How does a small protein grip a surface that is partly oily and partly polar? Our target is an SGNH/GDSL hydrolase family protein from Alicyclobacillus, and the site mixes phenylalanines and serines on helices with charged residues on loops. A binder has to cover nonpolar groups without stranding polar ones. All the structures and outcomes we will see are computed, and none is measured.

Here is the target: MNRKDESKRKKVGQPMRIVCAGDSLTRGVSLIRGRLRIVENPYPKLLEQSLRSAFGATTALGEITVTNRGAFNDNSSSLLKRLAKDVLSEEPDIVVIEIGANDCDFRWNEVAEAPDLEHTPYVPLERFASNIERMVEQIQEAGAKPLLLTLLPLDPVRYYRHLSKRFGTGIAHWIACCGGIEHWHNRYDEALRQCVGKLGVDHIDVRARDGQVQLWRSMLSDDGIHLTATGYQHVSSMVFSSLFALRLVNPGTVSETAAEPHIVS

And here is our starting minibinder: MPERVTEDELDEAFEEFMDRLIRRLSGDSGSARSVDFGGFSSSDHKRFRRFVRRFNRAARRNDLDSLRALIRAV

Modelled complex:
């Protein structure tokens, strides 16, 4: 008895629904000329275009949709809270998760007001890991396949400059207590990697090579934490390639009447 | 008397292509649950998208010569 072929194949004419869930980096936020704007082409839109292009413009496989459910300022707790209503309600086949950048962040106004006190990140590390596990479980229970991105790198120099300009240099003490912006961010990335490894869930390692950090920094906007248009295109390319490499999306099928298959009888 | 490619044959051909391409470009297949794109540049991703598009077009047209050429070129 072979069930592998049944689980990987969509019938001709069945829609494929991909939902991209996450924060501002899924939504498409960029810092442009000092203002946060939503770019014209966030990665989910580019991904949809690429998938539709890969299968042609015909209606037989033109039912691939990619829905953007990124939310500005989301962390893993707020995404988990809305997961059923905003993501799973779309009845996705695949859910792409990009989350964690806001979890490790701090209430910088409070840090500035009391630089010598201990401060709590928006989502503590153990809660972050638990939230990821719960999201994966809910996605799988709904019959969808999760695909997670590891944390996108940030530029700690540009981000510190951005923060200190708004909140003053007094925040440097707490940052030093955390081992620096990049180190603290890396702790969350490590926790995510351990979590997806433990769960055995499909994921994209965005930091596989040492040179990848410098490439990512060249694609960040001036605040060091949001992507430029080029950055969103790169994320889209990585997700596209991963969908095929992990066999989450299969190639098109041969049609006897490729032009109008539903008309021929 | 052109032959038609079955869905199973097409799936097997694409799986063979994917396996060879990932090995060639990354040097390692990675784990079953992760994709290691450490060796992929932006141009490698563009090349990958182009190949998928050409494969799908050849499959839709039942173009066996193009399918064989694409698989052999990996």
């Amino acid at each position: 008895m072979n069930r592998k072929d049944e689980s990987k194949r969509k019938k001709v004419g069945q829609p494929m629904r991909i939902v991209c869930a996450g924060d501002s980096l899924t939504r498409g936020v960029s810092l442009i000329r000092g203002r946060l704007r939503i770019v014209e082409n966030p990665y989910p839109k580019l991904l949809e275009q690429s998938l539709r292009s890969a299968f042609g413009a015909t209606t037989a496989l033109g039912e691939i949709t990619v829905t953007n459910r990124g939310a500005f300022n989301d962390n893993s707790s707020s995404l988990l809270k809305r997961l059923a209503k905003d993501v799973l309600s779309e009845e996705p086949d695949i859910v792409v998760i990009e989350i964690g950048a806001n979890d490790c962040d701090f209430r910088w106004n409070e840090v500035a007001e009391a630089p010598d006190l201990e401060h709590t990140p928006y989502v503590p590390l153990e809660r972050f890991a638990s939230n990821i596990e719960r999201m994966v479980e809910q996605i799988q229970e709904a019959g969808a396949k999760p695909l997670l991105l590891t944390l996108l790198p940030l530029d700690p120099v540009r981000y510190y400059r951005h923060l200190s300009k708004r909140f003053g240099t007094g925040i440097a003490h707490w940052i030093a207590c955390c081992g620096g912006i990049e180190h603290w961010h890396n702790r969350y990335d490590e926790a995510l990697r351990q979590c997806v490894g433990k769960l055995g869930v499909d994921h994209i390692d965005v930091r596989a090579r040492d040179g990848q950090v410098q490439l990512w920094r060249s694609m960040l906007s001036d605040d060091g934490i949001h992507l430029t248009a080029t950055g969103y295109q790169h994320v889209s390319s990585m997700v596209f390639s991963s969908l095929f490499a992990l066999r989450l999306v299969n190639p098109g099928t041969v049609s006897e009447t490729a032009a109008e298959p539903h008309i021929v009888s | 008397m052109p032959e038609r490619v079955t869905e199973d044959e097409l799936d097997e051909a694409f799986e063979e292509f994917m396996d060879r391409l990932i090995r060639r470009l990354s040097g390692d297949s990675g784990s079953a649950r992760s994709v290691d794109f450490g060796g992929f540049s932006s141009s490698d991703h563009k090349r990958f998208r182009r190949f998928v598009r050409r494969f799908n077009r050849a499959a839709r047209r039942n173009d066996l010569d193009s399918l064989r050429a694409l698989i052999r070129a990996v």

Each variant is compared with the best design so far, which we call the template. Replacements are always in the binder.

## Positions 35 and 56

We begin with Val35→Leu and Asn56→Arg, and predicted binding deteriorates sharply. In the template, loop residue Val35 pairs its backbone with the target's His203, while Asn56, on the second helix, hydrogen-bonds to the backbone of target Ala54 and Gly252. The larger side chains may not fit, but the variant has no reliable pose to inspect.

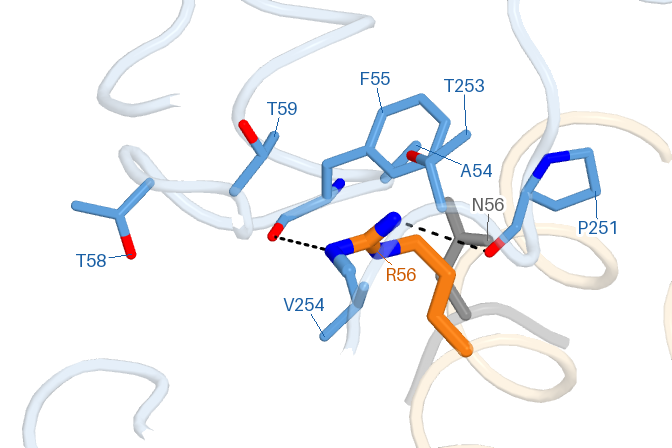
Asn56→Arg near target Ala54, Phe55 and Pro251, with the old side chain gray, the new one orange and target residues blue. The close-ups each come from a single predicted structure, whose polar contacts are dashed; a bond that most other predictions lack is treated as absent in the text.

## Positions 37 and 45

With Phe37→Thr and His45→Ile, the complex is predicted to be far less tight. The template's Phe37 lies against target Ser241 and Ser242, and its His45 hydrogen-bonds to that same Ser241. Removing both rings leaves no convincing placement, and either loss could be responsible.

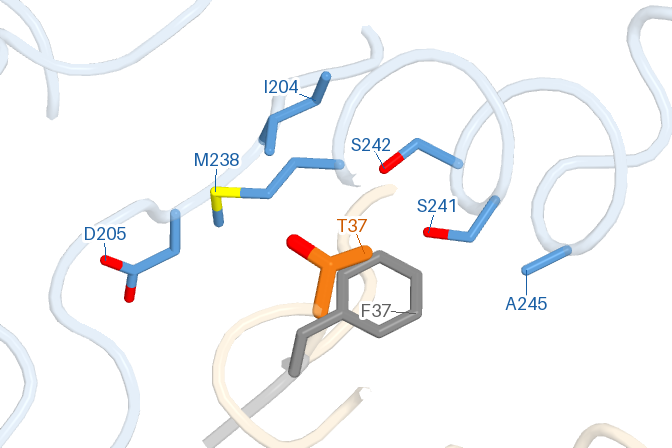
Phe37→Thr near target Met238, Ser241 and Ser242.

## Position 14

After Phe14→Gln, predicted affinity holds. On the first helix, the ring's packing against target Phe244 and Pro251 gives way to a hydrogen bond with the Pro251 backbone. The binder's Phe17 and Met18 now touch that proline, perhaps compensating. We keep the template.

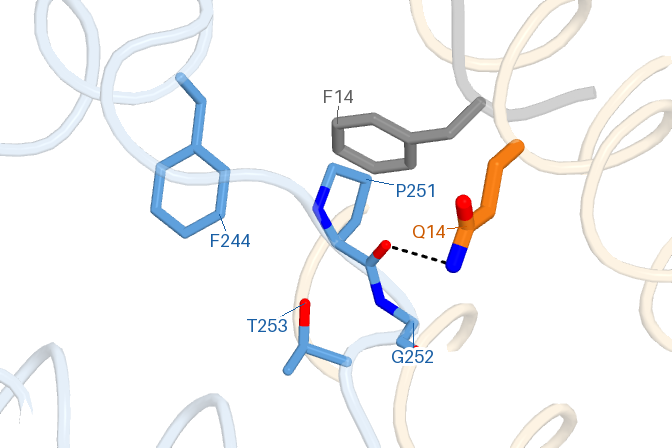
Phe14→Gln near target Phe244 and Pro251.

## Positions 5 and 39

Next come Val5→Ile and Gly39→Lys, and predicted binding improves. Both sit in loops that only brushed the target. Ile5 finds no lasting partner, and Lys39 rests against target Arg209 despite their like charges. The binder's Glu15 and Met18 also reach target Arg247, but the contacts offer no clear explanation. Both replacements enter the template.

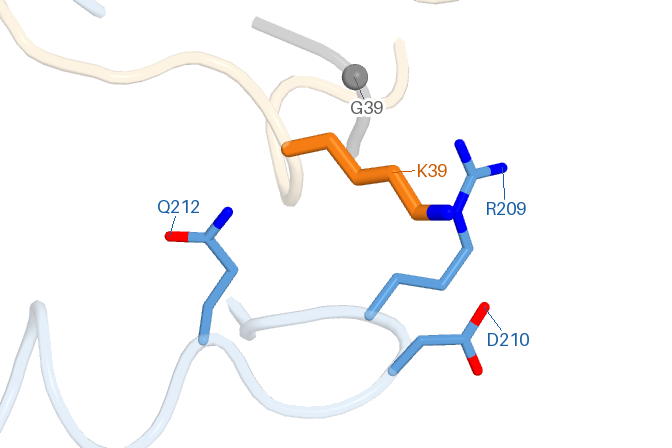
Gly39→Lys near target Arg209, Asp210 and Gln212.

## Position 36

The Asp36→Ala variant is predicted to bind about as tightly as the template. This loop position gives up a salt bridge with target Arg209 and merely grazes target Asp205. An exposed ion pair often adds little, since water serves both charges well, and that may apply here. Asp36 stays.

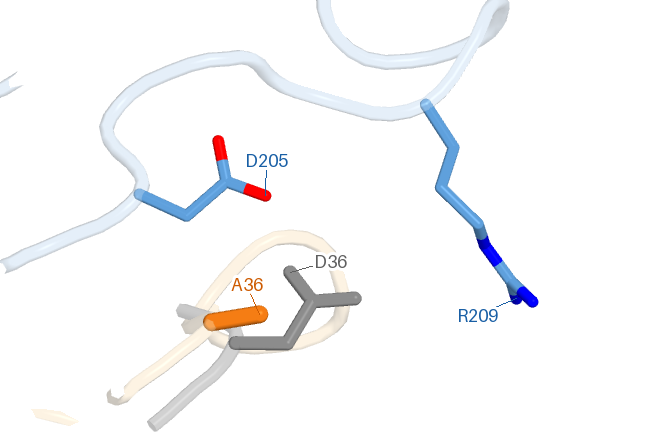
Asp36→Ala near target Asp205 and Arg209.

## Positions 10 and 53

As a result of Leu10→Ile and Arg53→Lys, predicted affinity decreases. Binder residue 10 moves from target Gly252 to Pro251, while Lys53 touches target Ala54 as the arginine did. Nearby, the binder's Phe14 and Met18 lose some packing, so the branched isoleucine may disturb the first helix, though the pair leaves that unresolved.

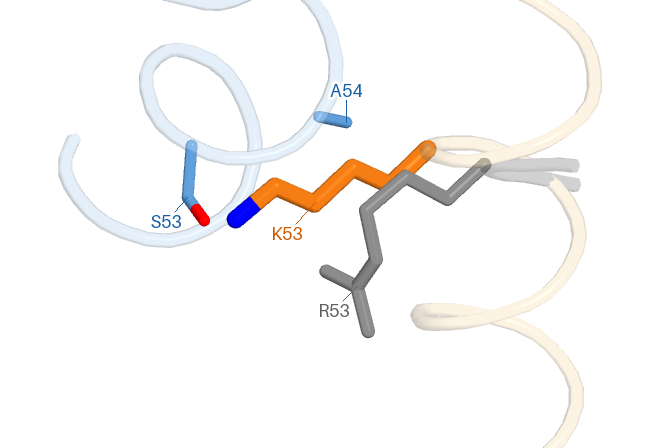
Arg53→Lys near target Ser53 and Ala54.

## Position 60

For Arg60→Ala, predicted binding improves. This second-helix arginine donated a hydrogen bond to the backbone of target Phe55, and alanine makes no persistent contact. Elsewhere, the binder's Phe37 reaches target Ala245, and its Gly38 pairs with the backbone of target Asp205. Possibly the shorter side chain lets the binder settle better. We carry Ala60 forward.

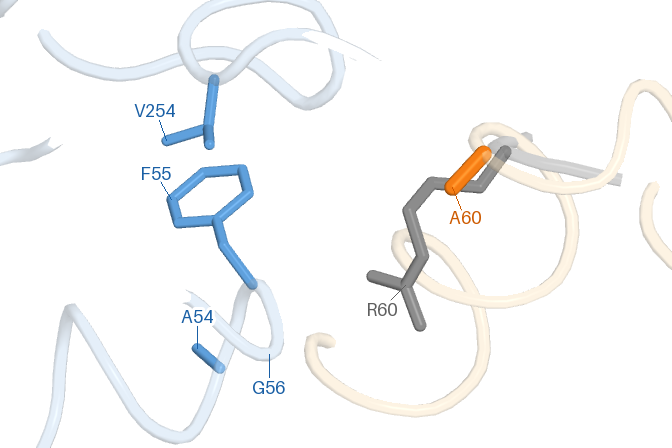
Arg60→Ala near target Ala54, Phe55 and Val254.

## Positions 15 and 48

With Glu15→Asp and Phe48→Ser, the complex is expected to be much less tight. The template's Glu15 forms a salt bridge with target Arg247, and its Phe48 covers target Phe240, Ser241 and Phe244. The variant finds no dependable pose. Aspartate keeps the charge, whereas serine abandons a broad nonpolar surface, making it the likelier cause.

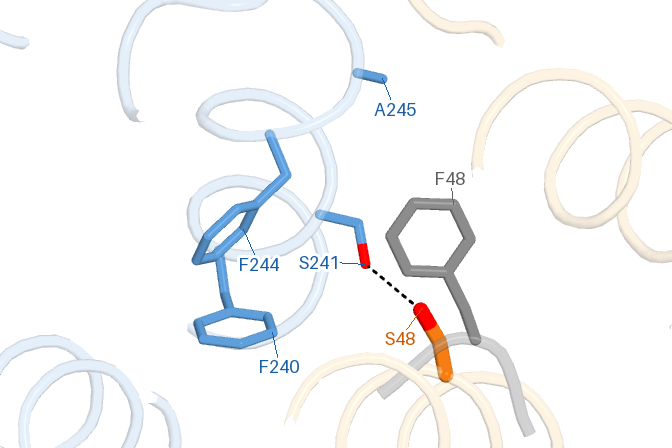
Phe48→Ser near target Phe240, Ser241 and Phe244.

## Positions 45 and 48

Following His45→Ser and Phe48→Ile, predicted affinity falls steeply. The original rings sit a turn apart on the second helix and together cover the target from Ser237 to Phe244. Again no credible pose emerges. Isoleucine is still hydrophobic, so shape may matter at 48, but losing His45 and its hydrogen bonds could equally explain the result.

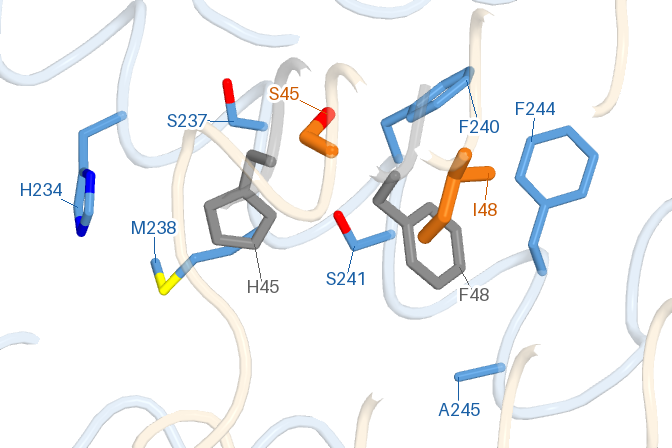
His45→Ser and Phe48→Ile near target Ser237, Phe240, Ser241 and Phe244.

## Positions 49 and 56

Now take Arg49→Phe and Asn56→Ile: predicted binding improves. Binder residue 49 trades a hydrogen bond to target Ser237 for packing across Ser50, Ser53, Ala54 and Phe240. Ile56 gives up a bond to the backbone of target Ala54 and nestles among Ala54, Phe55, Phe244 and Pro251. Burying this largely nonpolar surface plausibly outweighs the lost bonds, although we cannot divide the credit. Both join the template.

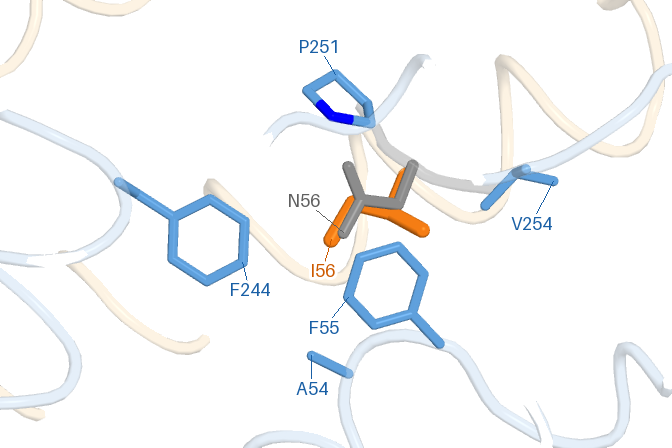
Asn56→Ile near target Ala54, Phe55, Phe244 and Pro251.

## Positions 14 and 15

The variant with Phe14→Gln and Glu15→Asp is predicted to bind more tightly. Gln14 still touches target Phe244 and Arg247 and adds a hydrogen bond to Asn250, while Asp15 preserves the salt bridge with Arg247. The binder's Asp11 also gains a backbone hydrogen bond to that arginine, suggesting a better-matched polar network. Gln14 alone was neutral earlier, so the gain may depend on Asp15 or on the changed template. We keep both.

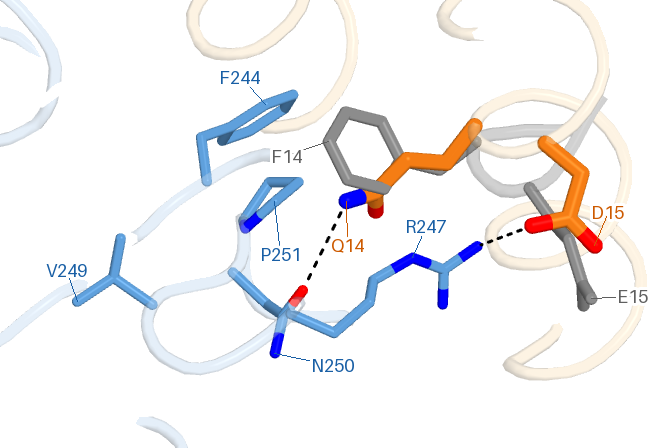
Phe14→Gln and Glu15→Asp near target Phe244, Arg247 and Asn250.

## Position 37

With Phe37→Ala alone, predicted affinity decreases. The ring covered target Ser241, Ser242 and Ala245; alanine instead touches target Met238 and pairs its backbone with Asp205. The binder shifts, and its Asp11 loses hold of target Arg247. This loop's ring therefore seems to help position the whole binder.

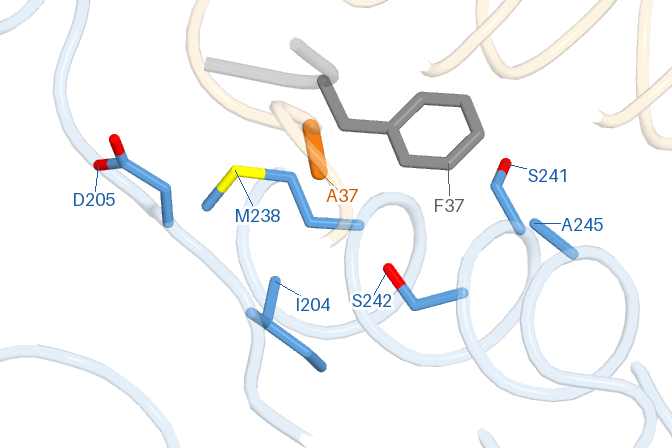
Phe37→Ala near target Asp205, Met238 and Ser242.

## Positions 30 and 37

For Gly30→Leu together with Phe37→Ala, predicted binding deteriorates. Neither glycine nor leucine at loop position 30 keeps contact with the target. Ala37 again moves to target Met238 and Asp205, and the binder shifts as before, so the missing ring is probably explanation enough.

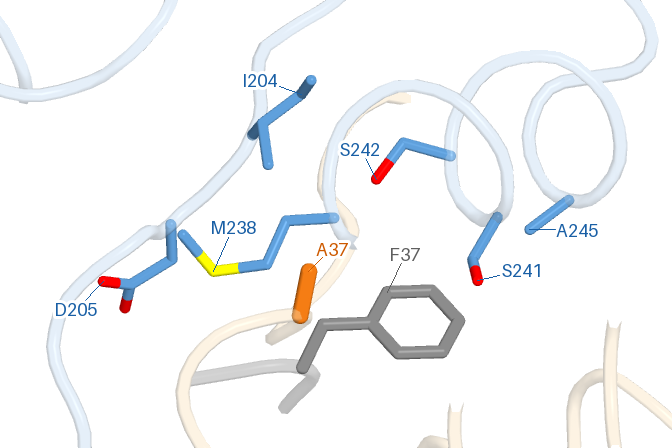
Phe37→Ala near target Met238, Ser241 and Ala245.

## Positions 37 and 53

Combining Phe37→Ala with Arg53→Lys gives a complex predicted to be less tight. Lys53 retains the arginine's hydrogen bond to target Ser53 and its contact with Ala54. Ala37 brings the familiar displacement, with the binder's Gln14 leaving target Phe244, and the lysine does not appear to compensate.

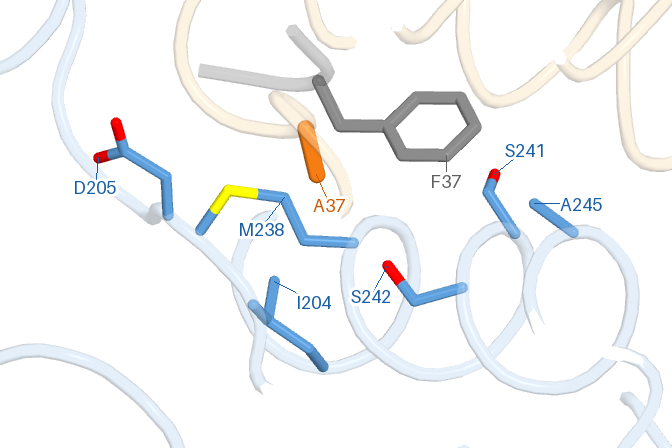
Phe37→Ala near target Asp205, Ser241 and Ser242.

## Position 30

With Gly30→Leu by itself, predicted affinity holds. The position still has no regular partner on the target, so the added hydrophobic group presumably buries little. That supports attributing the earlier pair's loss to Ala37. Gly30 remains.

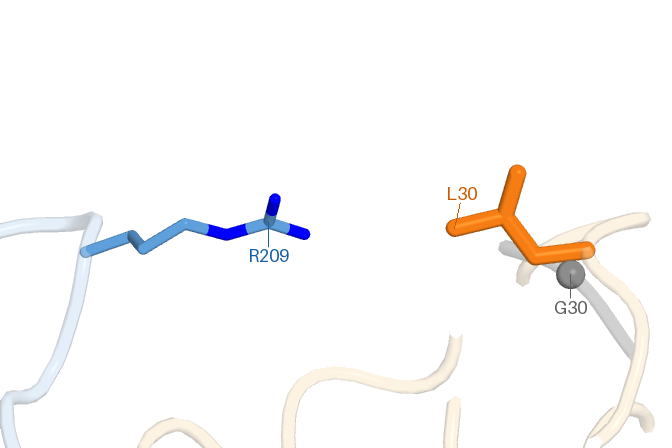
Gly30→Leu, shown with target Arg209.

## Positions 7 and 56

For Glu7→Gln and Ile56→Gly, predicted binding deteriorates. Binder residue 7 only skims the target in either form. Ile56, however, filled the space among target Ala54, Phe55, Phe244 and Pro251, which glycine scarcely reaches. Glycine also tends to destabilize helices, so it is the more plausible cause.

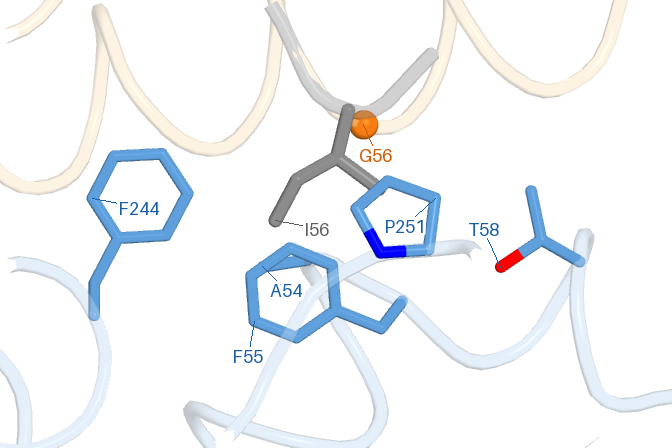
Ile56→Gly near target Ala54, Phe55, Phe244 and Pro251.

## Positions 56 and 57

The variant with Ile56→Glu and Arg57→Glu is predicted to bind far less tightly. The template's Arg57 only grazes target Ser53 and Ala57, whereas its Ile56 occupies the nonpolar patch. No trustworthy pose remains. Burying a charge at 56 is probably costly, which would also fit the earlier arginine there, though neither was tried alone.

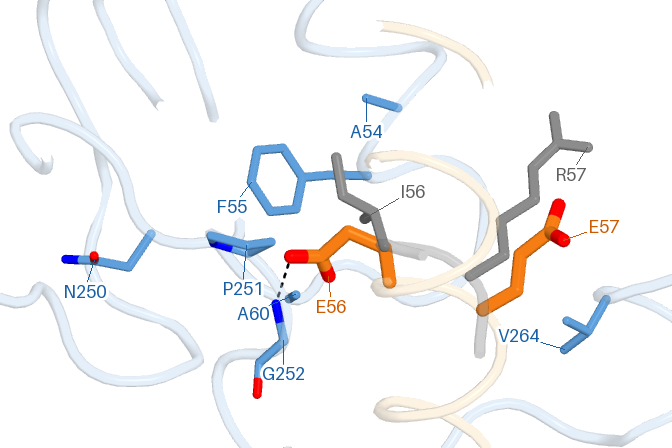
Ile56→Glu and Arg57→Glu near target Ala54, Phe55 and Pro251.

## Position 7

As a result of Glu7→Pro, predicted affinity stays about the same. The glutamate just brushed target Lys8 and Thr253, and proline makes no sustained contact. Proline is often tolerated at the start of a helix, where this residue sits. The template is unchanged.

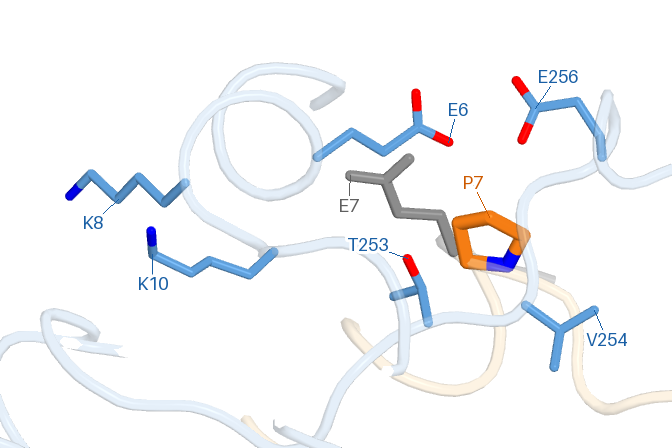
Glu7→Pro near target Lys8 and Thr253.

## What this target wants

The best design carries Val5→Ile, Phe14→Gln, Glu15→Asp, Gly39→Lys, Arg49→Phe, Asn56→Ile and Arg60→Ala. It is predicted to bind far better than the start, with a well-defined modelled interface.

Its sequence is: MPERITEDELDEAQDEFMDRLIRRLSGDSGSARSVDFGKFSSSDHKRFFRFVRRFIRAAARNDLDSLRALIRAV

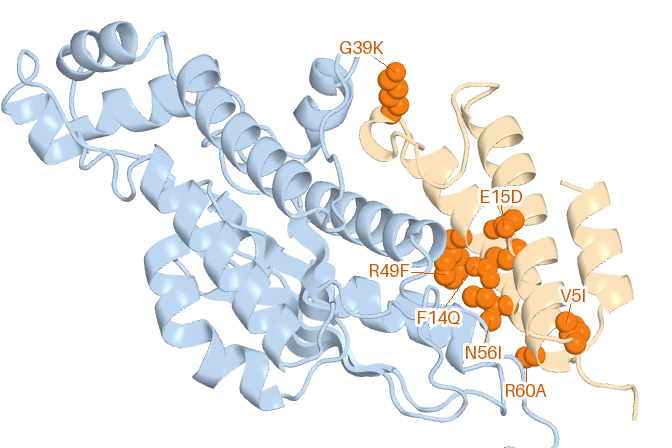
The final complex, with the target pale blue, the binder pale orange and side chains that differ from the start as orange spheres.

The predictions favor a largely nonpolar face on the binder's second helix: Phe49 against target Ala54 and Phe240, Val52 against Phe240 and Phe244, and Ile56 among Phe55, Phe244 and Pro251. They also favor keeping the binder's rings around target Ser241, namely Phe37, the hydrogen-bonding His45, and Phe48. Of these positions, only 37 is tested alone.

On the first helix, they favor polar partners, with Asp11 and Asp15 meeting target Arg247 and Gln14 bonding to target Asn250. Alanine is preferred to arginine at binder position 60, while 7, 30 and 36 tolerate the changes tried. What the predictions suggest avoiding is shrinking the rings at 37, 45 and 48, or putting glycine or a charge at 56.